# Nanobody variants against the cyanobacterial protein FraH

Target, FraH from Cyanophyceae: MEMPQGLEIIHIGKPNEQIPPDLDVSGLPDADVVSRIHADIRNEAGIFYIEDVGSSNGTYINYNALSPGNRHRLRPGDRISLGKGDLVTFIFQLS

Starting nanobody, numbered sequentially along the chain: QVQLVETGGGLVQAGGSLRLSCAASGNISGFNYMGWFRQAPGKQRELVAAINSLGSTNYADSVKGRFTISRDNTKGSVYLQMNSLKPEDTAVYYCAAGFAVIIILLYGYWGRGTQVTVSS

Predicted starting complex, target first:
Amino acid sequence: MEMPQGLEIIHIGKPNEQIPPDLDVSGLPDADVVSRIHADIRNEAGIFYIEDVGSSNGTYINYNALSPGNRHRLRPGDRISLGKGDLVTFIFQLS
Amino acid sequence: QVQLVETGGGLVQAGGSLRLSCAASGNISGFNYMGWFRQAPGKQRELVAAINSLGSTNYADSVKGRFTISRDNTKGSVYLQMNSLKPEDTAVYYCAAGFAVIIILLYGYWGRGTQVTVSS
């Protein structure tokens, strides 16, 4: 999926009727730990931030819990886990 | 569901070589990048090498000139040729597939990993 100019938010989660995800993780193993509306990555002038937007099982950046409402500036190599236990994990990179 | 299965790990003496293979099953047609990551005990999982569908490659500085990633688009397989191995290359190596959104890559599909141990 290509982020068009002006797209500020990538919604991460699973299919739902309220906020359909841009990044749908339902095909991953252990996706049951991931909330339908889990986290957002925001692009602000080429700087990327991640925020947990109300997940049930939390979002973890480099093994540290990201408090809901707080934003983390993503850097290449950052580990993003959706839910505790390292079951659904992404590594953030820039192409 | 997509599954990635690594083979080719093992024990090798320093200076030796190994070739890792990653076989993908399921529909991987939406992935722009595949790569190899490694994780040594007590360390973060790090990118080793990546390759896109057009054959462009990227390597960690620590492996440039020693490791070569390649892709067989007809089989959907990805390989890592590891030459001149050093004890610091000891790690579990993971095959990964990445989601590309413009310049963002999120590697979210993972194999179970294969152990590489380099003895001195």

All structures and binding outcomes here are computational predictions, and none has been measured.

## 1. What do p.Ile104Trp and p.Gly108Leu do in the nanobody's CDR3?

Result: The pair is computed to be unfavorable relative to the starting design, which remains the current lead. Both swaps add hydrophobic bulk, but neither design has a reliably modelled position on FraH, so there are no trustworthy contacts to explain the drop.

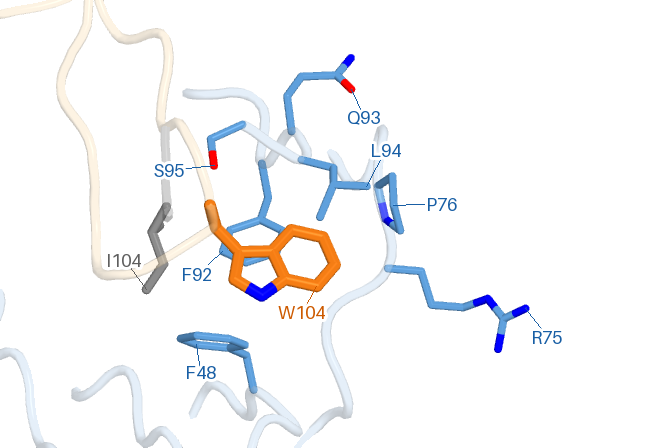
The p.Ile104Trp swap near FraH Phe48, Phe92 and Leu94, with the old side chain gray, the new one orange and target residues blue. Throughout, dashed lines are the polar contacts of just the one model drawn; the text follows the consensus of the predictions, so the two can differ.

## 2. How does p.Phe99Tyr fare in CDR3?

Result: This swap is predicted to be damaging and is set aside. It adds just a hydroxyl to the aromatic ring. The binding mode remains uncertain, leaving the cause unknown.

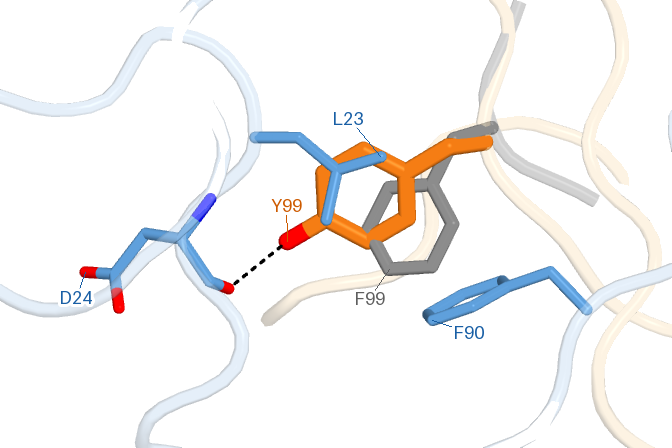
The p.Phe99Tyr swap beside FraH Leu23, Asp24 and Phe90.

## 3. What follows from p.Phe99Ile, p.Leu106Ile and p.Tyr107Trp?

Result: The trio is predicted to be tolerated, with no real gain, so the starting design stays. These CDR3 swaps reshape the side chains while keeping them largely hydrophobic, and the nanobody still has no dependable placement.

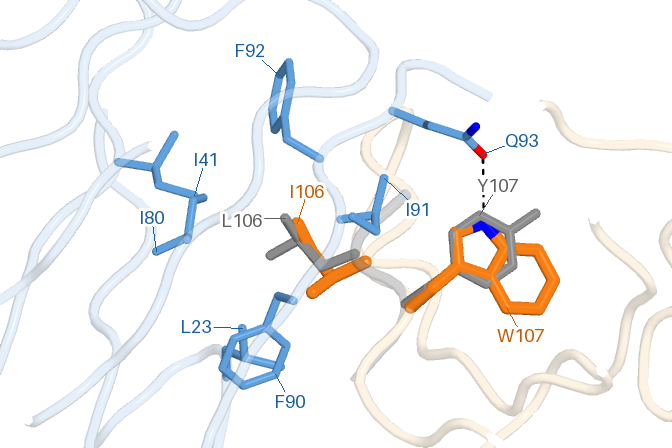
The p.Leu106Ile and p.Tyr107Trp swaps near FraH Leu23, Ile41 and Phe90 to Gln93.

## 4. What is the effect of p.Leu106Val?

Result: The swap is computed to be unfavorable and is dropped. Valine is shorter than leucine and offers less nonpolar surface, though without a settled complex we cannot say whether that is the cause.

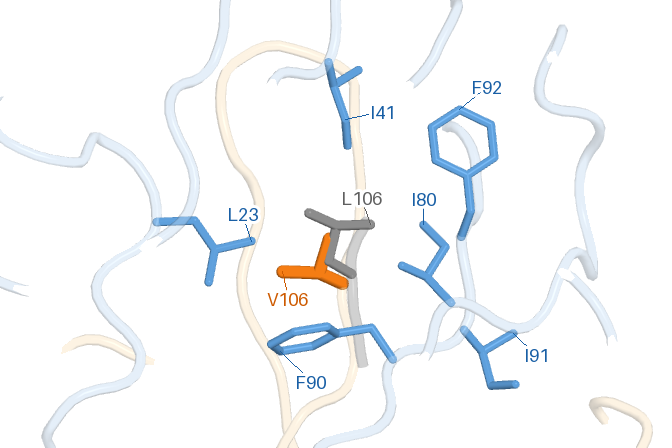
The p.Leu106Val swap near FraH Leu23, Ile41, Phe90 and Phe92.

## 5. How do p.Tyr33Leu, p.Ile104Gly and p.Tyr107Asn perform together?

Result: They are predicted to destabilize the complex, and the current lead stands. The variant removes aromatic rings from CDR1 and CDR3 and strips away the side chain at 104. Its docking is too uncertain to tie the loss to any contact.

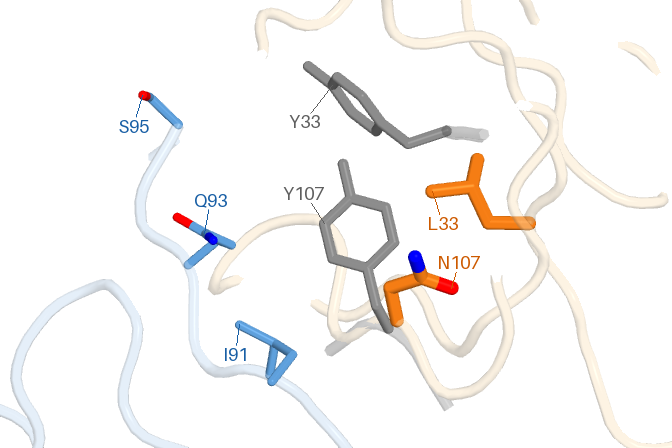
The p.Tyr107Asn and p.Tyr33Leu swaps with FraH Ile91, Gln93 and Ser95.

## 6. What happens with p.Leu106Asp?

Result: The prediction is that this swap is damaging, and it is not kept. Aspartate puts a negative charge into a very hydrophobic stretch of CDR3. Such a charge is costly to bury, but no reliable structure shows its surroundings.

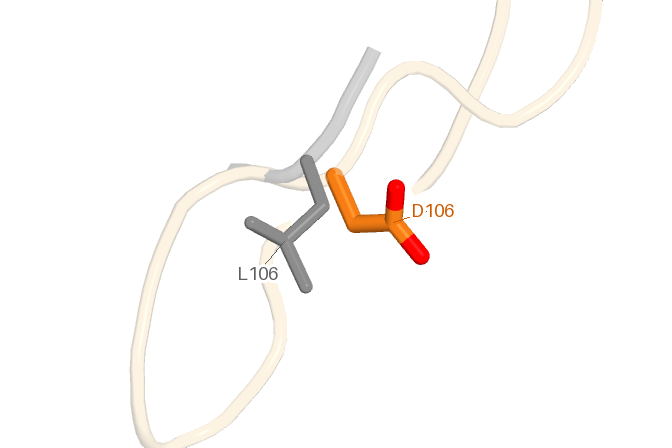
The p.Leu106Asp swap, with the old binder overlaid on the new pose and no target residue near enough to draw.

## 7. What comes of p.Tyr33Ala, p.Ile102Leu and p.Leu106Tyr?

Result: This combination is computed to be unfavorable and is discarded. CDR1 loses a ring, while CDR3 gains one and trades isoleucine for its isomer. Again, the interface is too poorly defined to supply a reason.

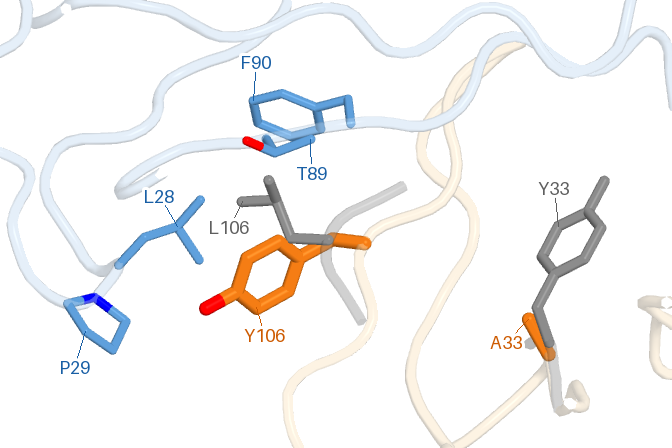
The p.Leu106Tyr and p.Tyr33Ala swaps, with the old binder overlaid on the new pose and FraH Leu28, Pro29, Thr89 and Phe90 drawn.

## 8. How does CDR3 respond to p.Ala100Pro, p.Ile103Val and p.Gly108Lys?

Result: The set is predicted to be damaging, so the starting design remains in place. Proline restricts the backbone, valine trims a side chain, and lysine replaces a flexible glycine with a charged residue. With the binding mode unresolved, none can be singled out.

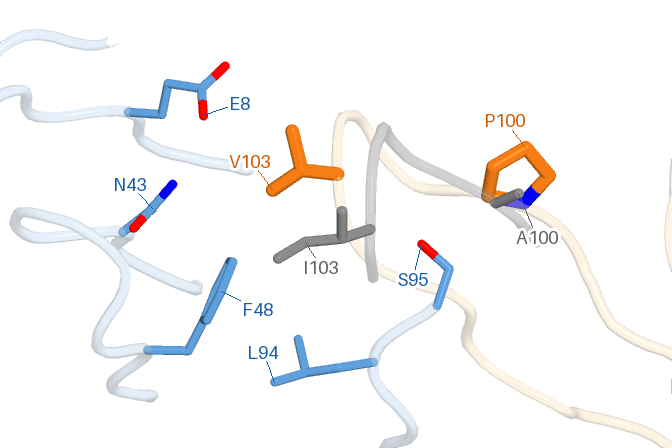
The p.Ile103Val and p.Ala100Pro swaps near FraH Glu8, Phe48, Leu94 and Ser95.

## 9. What do p.Ala100Gly and p.Ile102Leu change?

Result: These CDR3 swaps are computed to be roughly neutral and are not carried forward. The variant does yield readable contacts: the binder's Leu102 rests against FraH Leu7, while Gly100 has no consistent partner. That nonpolar pairing comes with no clear advantage.

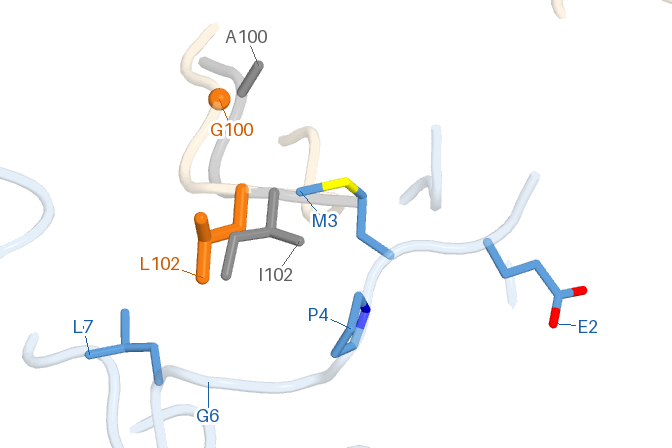
The p.Ile102Leu and p.Ala100Gly swaps beside FraH Met3, Pro4 and Leu7.

## 10. Where do p.Asn58Lys and p.Leu105Ile take the design?

Result: The pair is predicted to stabilize the complex greatly, and this variant becomes the current lead.

Where the starting design had no clear placement, this one has a defined interface. Lys58 in CDR2 hydrogen-bonds to the backbone of FraH Leu94. Ile105 in CDR3 makes a backbone-to-backbone hydrogen bond with FraH Gln93 and lies against Ser95. Nearby, the binder's Ile103 and Tyr107 pair their backbones with FraH Ser95 and Ile91.

This alternating pattern suggests that CDR3 runs along the target's last strand as if extending a β-sheet. Isoleucine, being β-branched, favors that extended shape, and lysine's reach may help secure the strand's end. Because the swaps arrive together, neither can take the credit alone.

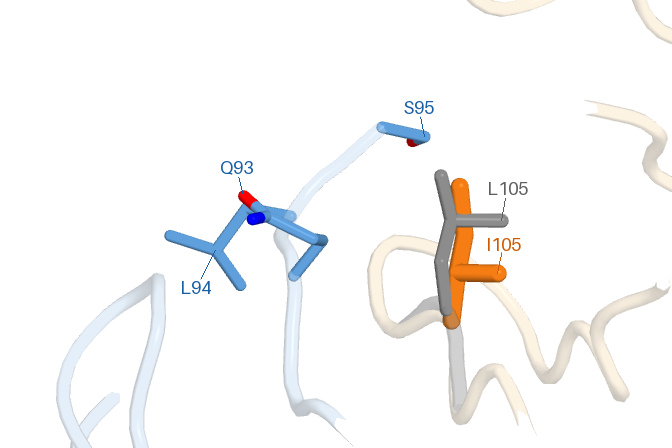
The p.Leu105Ile swap alongside FraH Gln93, Leu94 and Ser95.

## 11. What is the outcome of p.Ile103Thr, p.Tyr107Ile and p.Gly108Trp?

Result: The trio is computed to be strongly unfavorable and is dropped.

The backbone bonds at binder positions 103 and 107 survive, but the side-chain packing suffers. Thr103 loses isoleucine's contact with FraH Phe48 and Leu94, and Ile107 loses tyrosine's contact with FraH Gln93. Trp108 covers FraH Leu28 and Val88 to Phe90, an area glycine only grazed. Meanwhile, the framework's Phe37 and Arg45 leave FraH Ile91, and its Leu47 leaves Gln93. The bulky tryptophan may be shifting the nanobody, although the lost CDR3 packing could matter just as much.

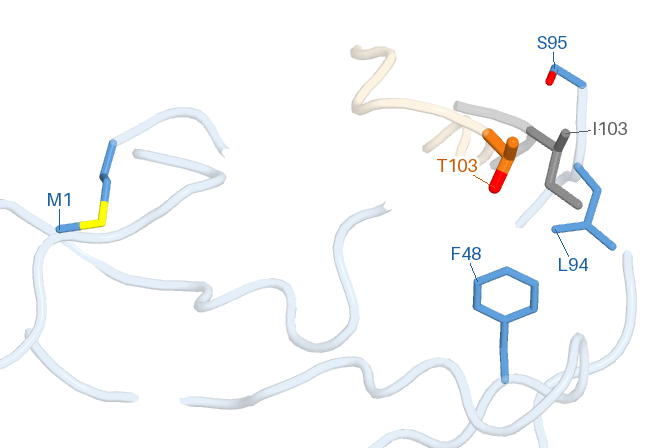
The p.Ile103Thr swap near FraH Phe48, Leu94 and Ser95.

## 12. How does p.Tyr33His play out in CDR1?

Result: This swap is predicted to be advantageous and joins the current lead. The binder's Tyr33 leaned on FraH Ser95, whereas His33 makes no lasting contact with the target. The contacts therefore do not explain the gain. Perhaps a smaller ring leaves more room at the end of the target chain.

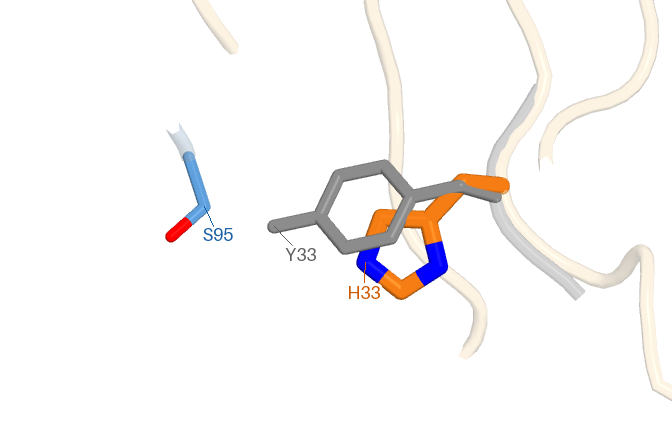
The p.Tyr33His swap with FraH Ser95.

## 13. What does p.Phe31Ile do in CDR1?

Result: The swap is predicted to destabilize the complex severely, so Phe31 stays.

The binder's Phe31 nestles against FraH Leu23 and Phe90, and Ile31 holds neither contact. In CDR3, Phe99 picks up FraH Leu28 and Phe90 and Leu106 picks up Leu23, while Tyr109 loses its packing and hydrogen bond with FraH Gly27. Hydrophobicity alone seems insufficient here: the patch probably needs the reach and flat face of the ring.

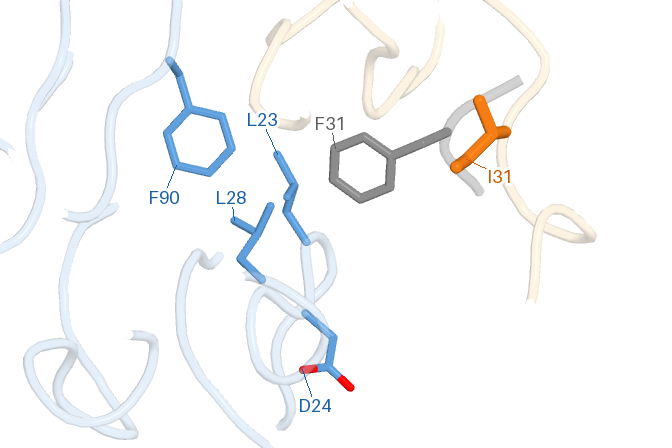
The p.Phe31Ile swap near FraH Leu23, Leu28 and Phe90.

## 14. How does p.Val101Ile compare with the current lead?

Result: It is predicted to be tolerated, with essentially no change, and valine is retained. Either CDR3 side chain sits against FraH Ile10. Both are β-branched and nonpolar, and the extra carbon finds no new partner.

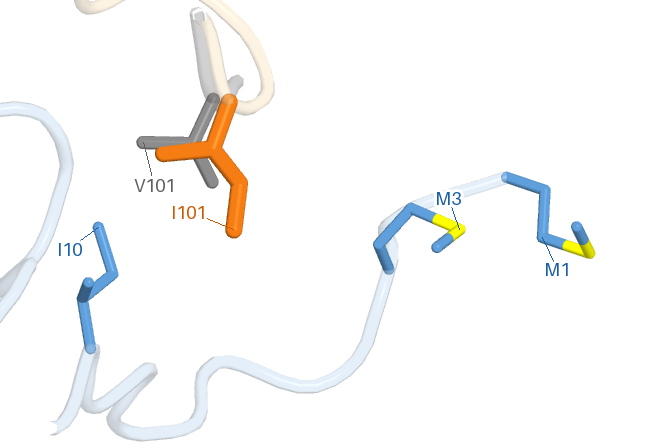
The p.Val101Ile swap near FraH Met1, Met3 and Ile10.

## 15. What do p.Gly30Arg, p.Phe99Tyr and p.Gly108Thr bring?

Result: Together they are computed to be highly unfavorable, and none is kept.

Locally, the changes look attractive. Arg30 in CDR1, replacing a glycine that only brushed FraH Met1, forms a salt bridge and a hydrogen bond with FraH Asp24. Tyr99 keeps phenylalanine's contact with FraH Leu23. Thr108 hydrogen-bonds to the backbone of FraH Thr89 and touches Phe90.

However, the binder's Phe31 moves from FraH Leu23 and Phe90 to Leu28, and its Phe37 moves from Ile91 to Gln93. The new polar bonds apparently cannot make up for disturbed hydrophobic packing, though the responsible swap is unknown.

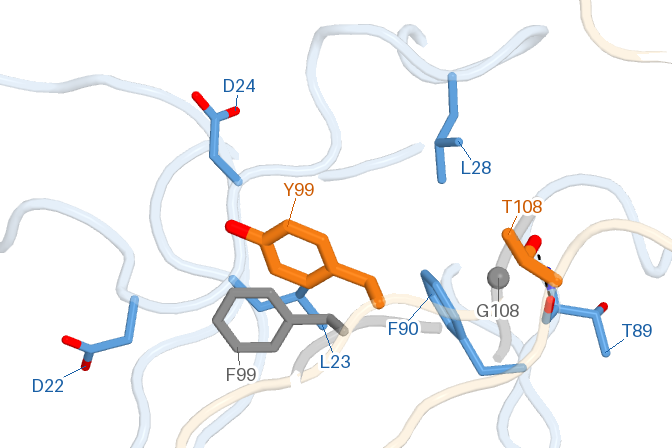
The p.Phe99Tyr and p.Gly108Thr swaps near FraH Leu23, Leu28, Thr89 and Phe90.

## 16. How do p.Val101Ile, p.Ile102Arg and p.Tyr109Met work out?

Result: These CDR3 swaps are computed to be favorable, and all three enter the current lead.

Ile101 keeps FraH Ile10 and now also reaches Asp22. The old Ile102 only skimmed FraH Leu7 and Asn43, whereas Arg102 lies along Glu8 and forms a salt bridge with it. Met109 gives up tyrosine's interactions with FraH Gly27 but stays against Leu28, which the binder's Phe31 now touches too.

Since p.Val101Ile was neutral alone, the gain plausibly comes from the charge pairing, the flexible methionine, or the combination.

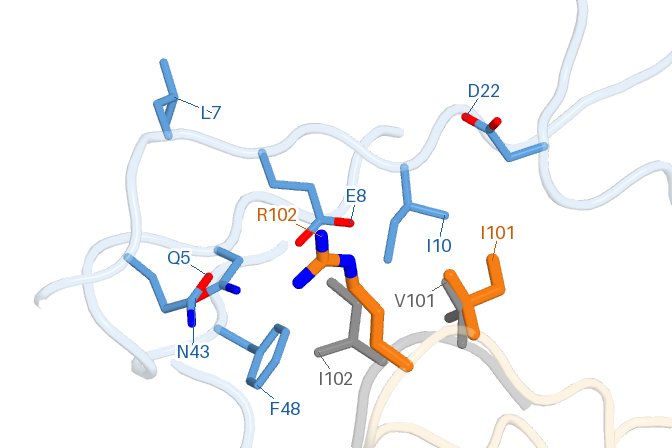
The p.Ile102Arg and p.Val101Ile swaps near FraH Glu8, Ile10 and Asp22.

## 17. What difference does p.Ile105Trp make?

Result: The swap is predicted to be severely damaging, so isoleucine remains.

Trp105 preserves the backbone bond to FraH Gln93 and the contact with Ser95, and even adds packing against Gln93. Yet the binder's Ile103 loses a hydrogen bond from its backbone to FraH Ser95. The large indole may distort the end of the strand pairing, where compact isoleucine fits.

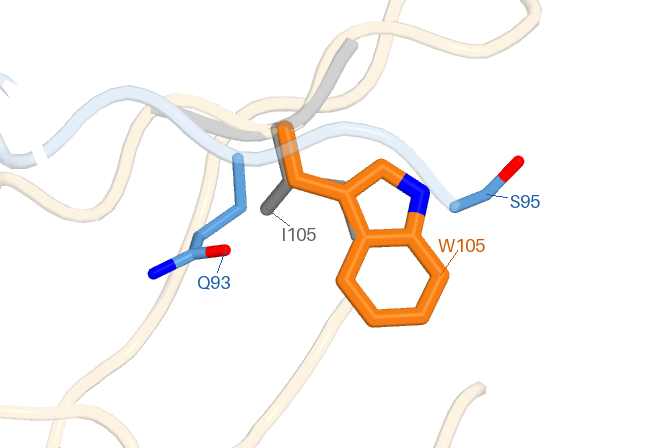
The p.Ile105Trp swap beside FraH Gln93 and Ser95.

## 18. What results from p.Ile101Val, p.Arg102Leu and p.Ile104Val?

Result: The set is predicted to be tolerated but no better, leaving the current lead unchanged.

Val101 keeps FraH Ile10 and trades Asp22 for Leu7. Leu102 also meets Leu7, abandoning the salt bridge with Glu8. Val104 holds on to FraH Ile10, Phe48 and Phe92 but no longer reaches Ile41. The salt bridge thus seems dispensable, perhaps because nonpolar contact replaces it. The binder's Ile103 also loses a hydrogen bond to FraH Ser95, as in variant 17, so that loss alone is unlikely to explain the tryptophan's large penalty.

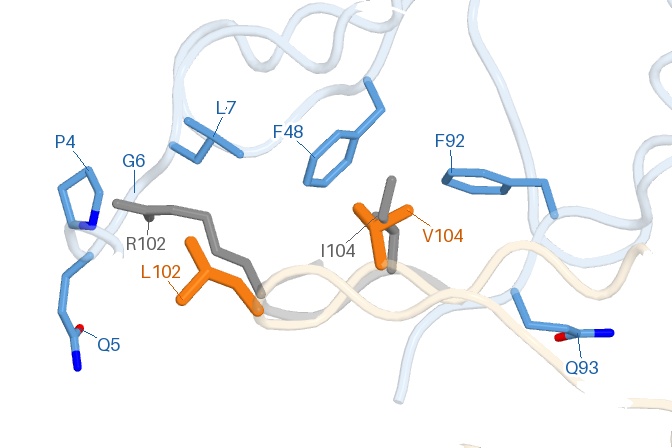
The p.Ile104Val and p.Arg102Leu swaps near FraH Leu7, Phe48 and Phe92.

## 19. How do p.Lys58Ile, p.Ile105Thr and p.Leu106Trp fare?

Result: They are predicted to destabilize the complex sharply and are not adopted.

In the current lead, the binder's Lys58 bonds to the backbone of FraH Leu94, Ile105 pairs with Gln93, and Leu106 sits among Leu23, Ile41, Phe90 and Phe92. The variant has no reliable placement at all. Isoleucine cannot make lysine's side-chain hydrogen bond, threonine is more polar than isoleucine, and tryptophan may overfill leucine's space. Any of these could contribute.

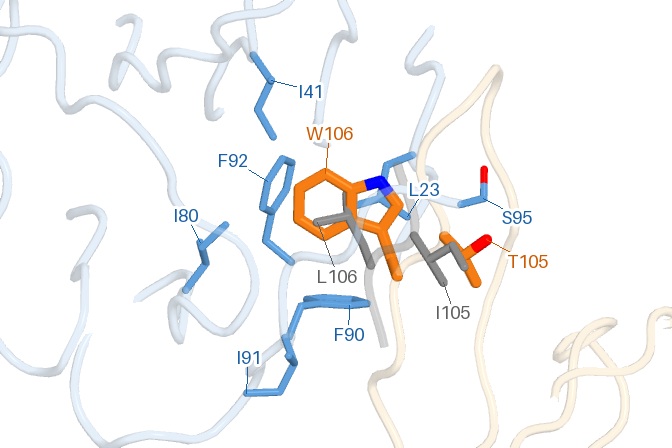
The p.Leu106Trp and p.Ile105Thr swaps near FraH Leu23, Ile41, Phe90, Phe92 and Ser95.

## What FraH wants from a binder

The best design overall is variant 16, which carries p.Tyr33His, p.Asn58Lys, p.Val101Ile, p.Ile102Arg, p.Leu105Ile and p.Tyr109Met. It is computed to be far more favorable than the start, with a confidently modelled interface.

Final nanobody: QVQLVETGGGLVQAGGSLRLSCAASGNISGFNHMGWFRQAPGKQRELVAAINSLGSTKYADSVKGRFTISRDNTKGSVYLQMNSLKPEDTAVYYCAAGFAIRIIILYGMWGRGTQVTVSS

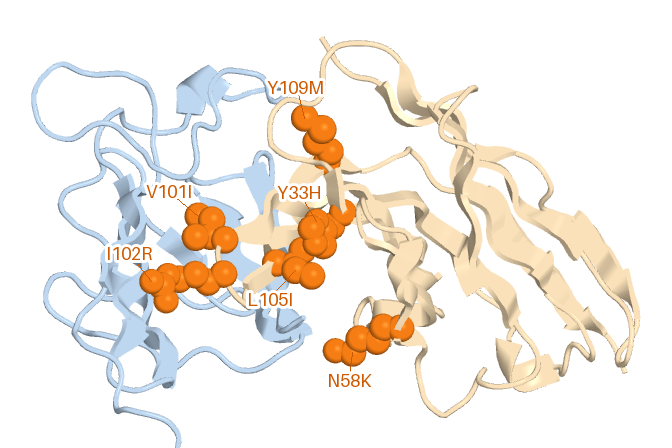
The final complex, with FraH pale blue, the nanobody pale orange and side chains that differ from the start as orange spheres.

The predictions favor a CDR3 that pairs with the target's last strand, with the backbones of binder Ile103, Ile105 and Tyr107 bonded to FraH Ser95, Gln93 and Ile91. Compact isoleucine suits position 105, and Lys58 adds a hydrogen bond to FraH Leu94. The framework supports this arrangement, with Phe37, Arg45 and Trp110 against FraH Ile91 and Leu47 against Gln93.

They also favor well-fitted hydrophobic side chains. Binder Ile103 covers FraH Phe48 and Leu94, while Ile104 and Leu106 engage the surface formed by FraH Ile10, Leu23, Ile41, Phe48, Phe90 and Phe92. The ring of binder Phe31 on FraH Leu23, Leu28 and Phe90 has the clearest single-swap support, and Met109 joins it at Leu28.

The edges appear more forgiving. Binder position 101 accepts valine or isoleucine, and 102 can offer arginine to FraH Glu8 or, in the combination tried, leucine to Leu7. Histidine is preferred over tyrosine at 33.

The predictions argue against tryptophan at binder position 105, isoleucine at 31, and new polar bonds that come at the expense of hydrophobic packing. Keeping Gly108 and Leu106 also looks prudent, since no variant replacing either came out ahead, although those swaps were made in combinations or without a reliable structure.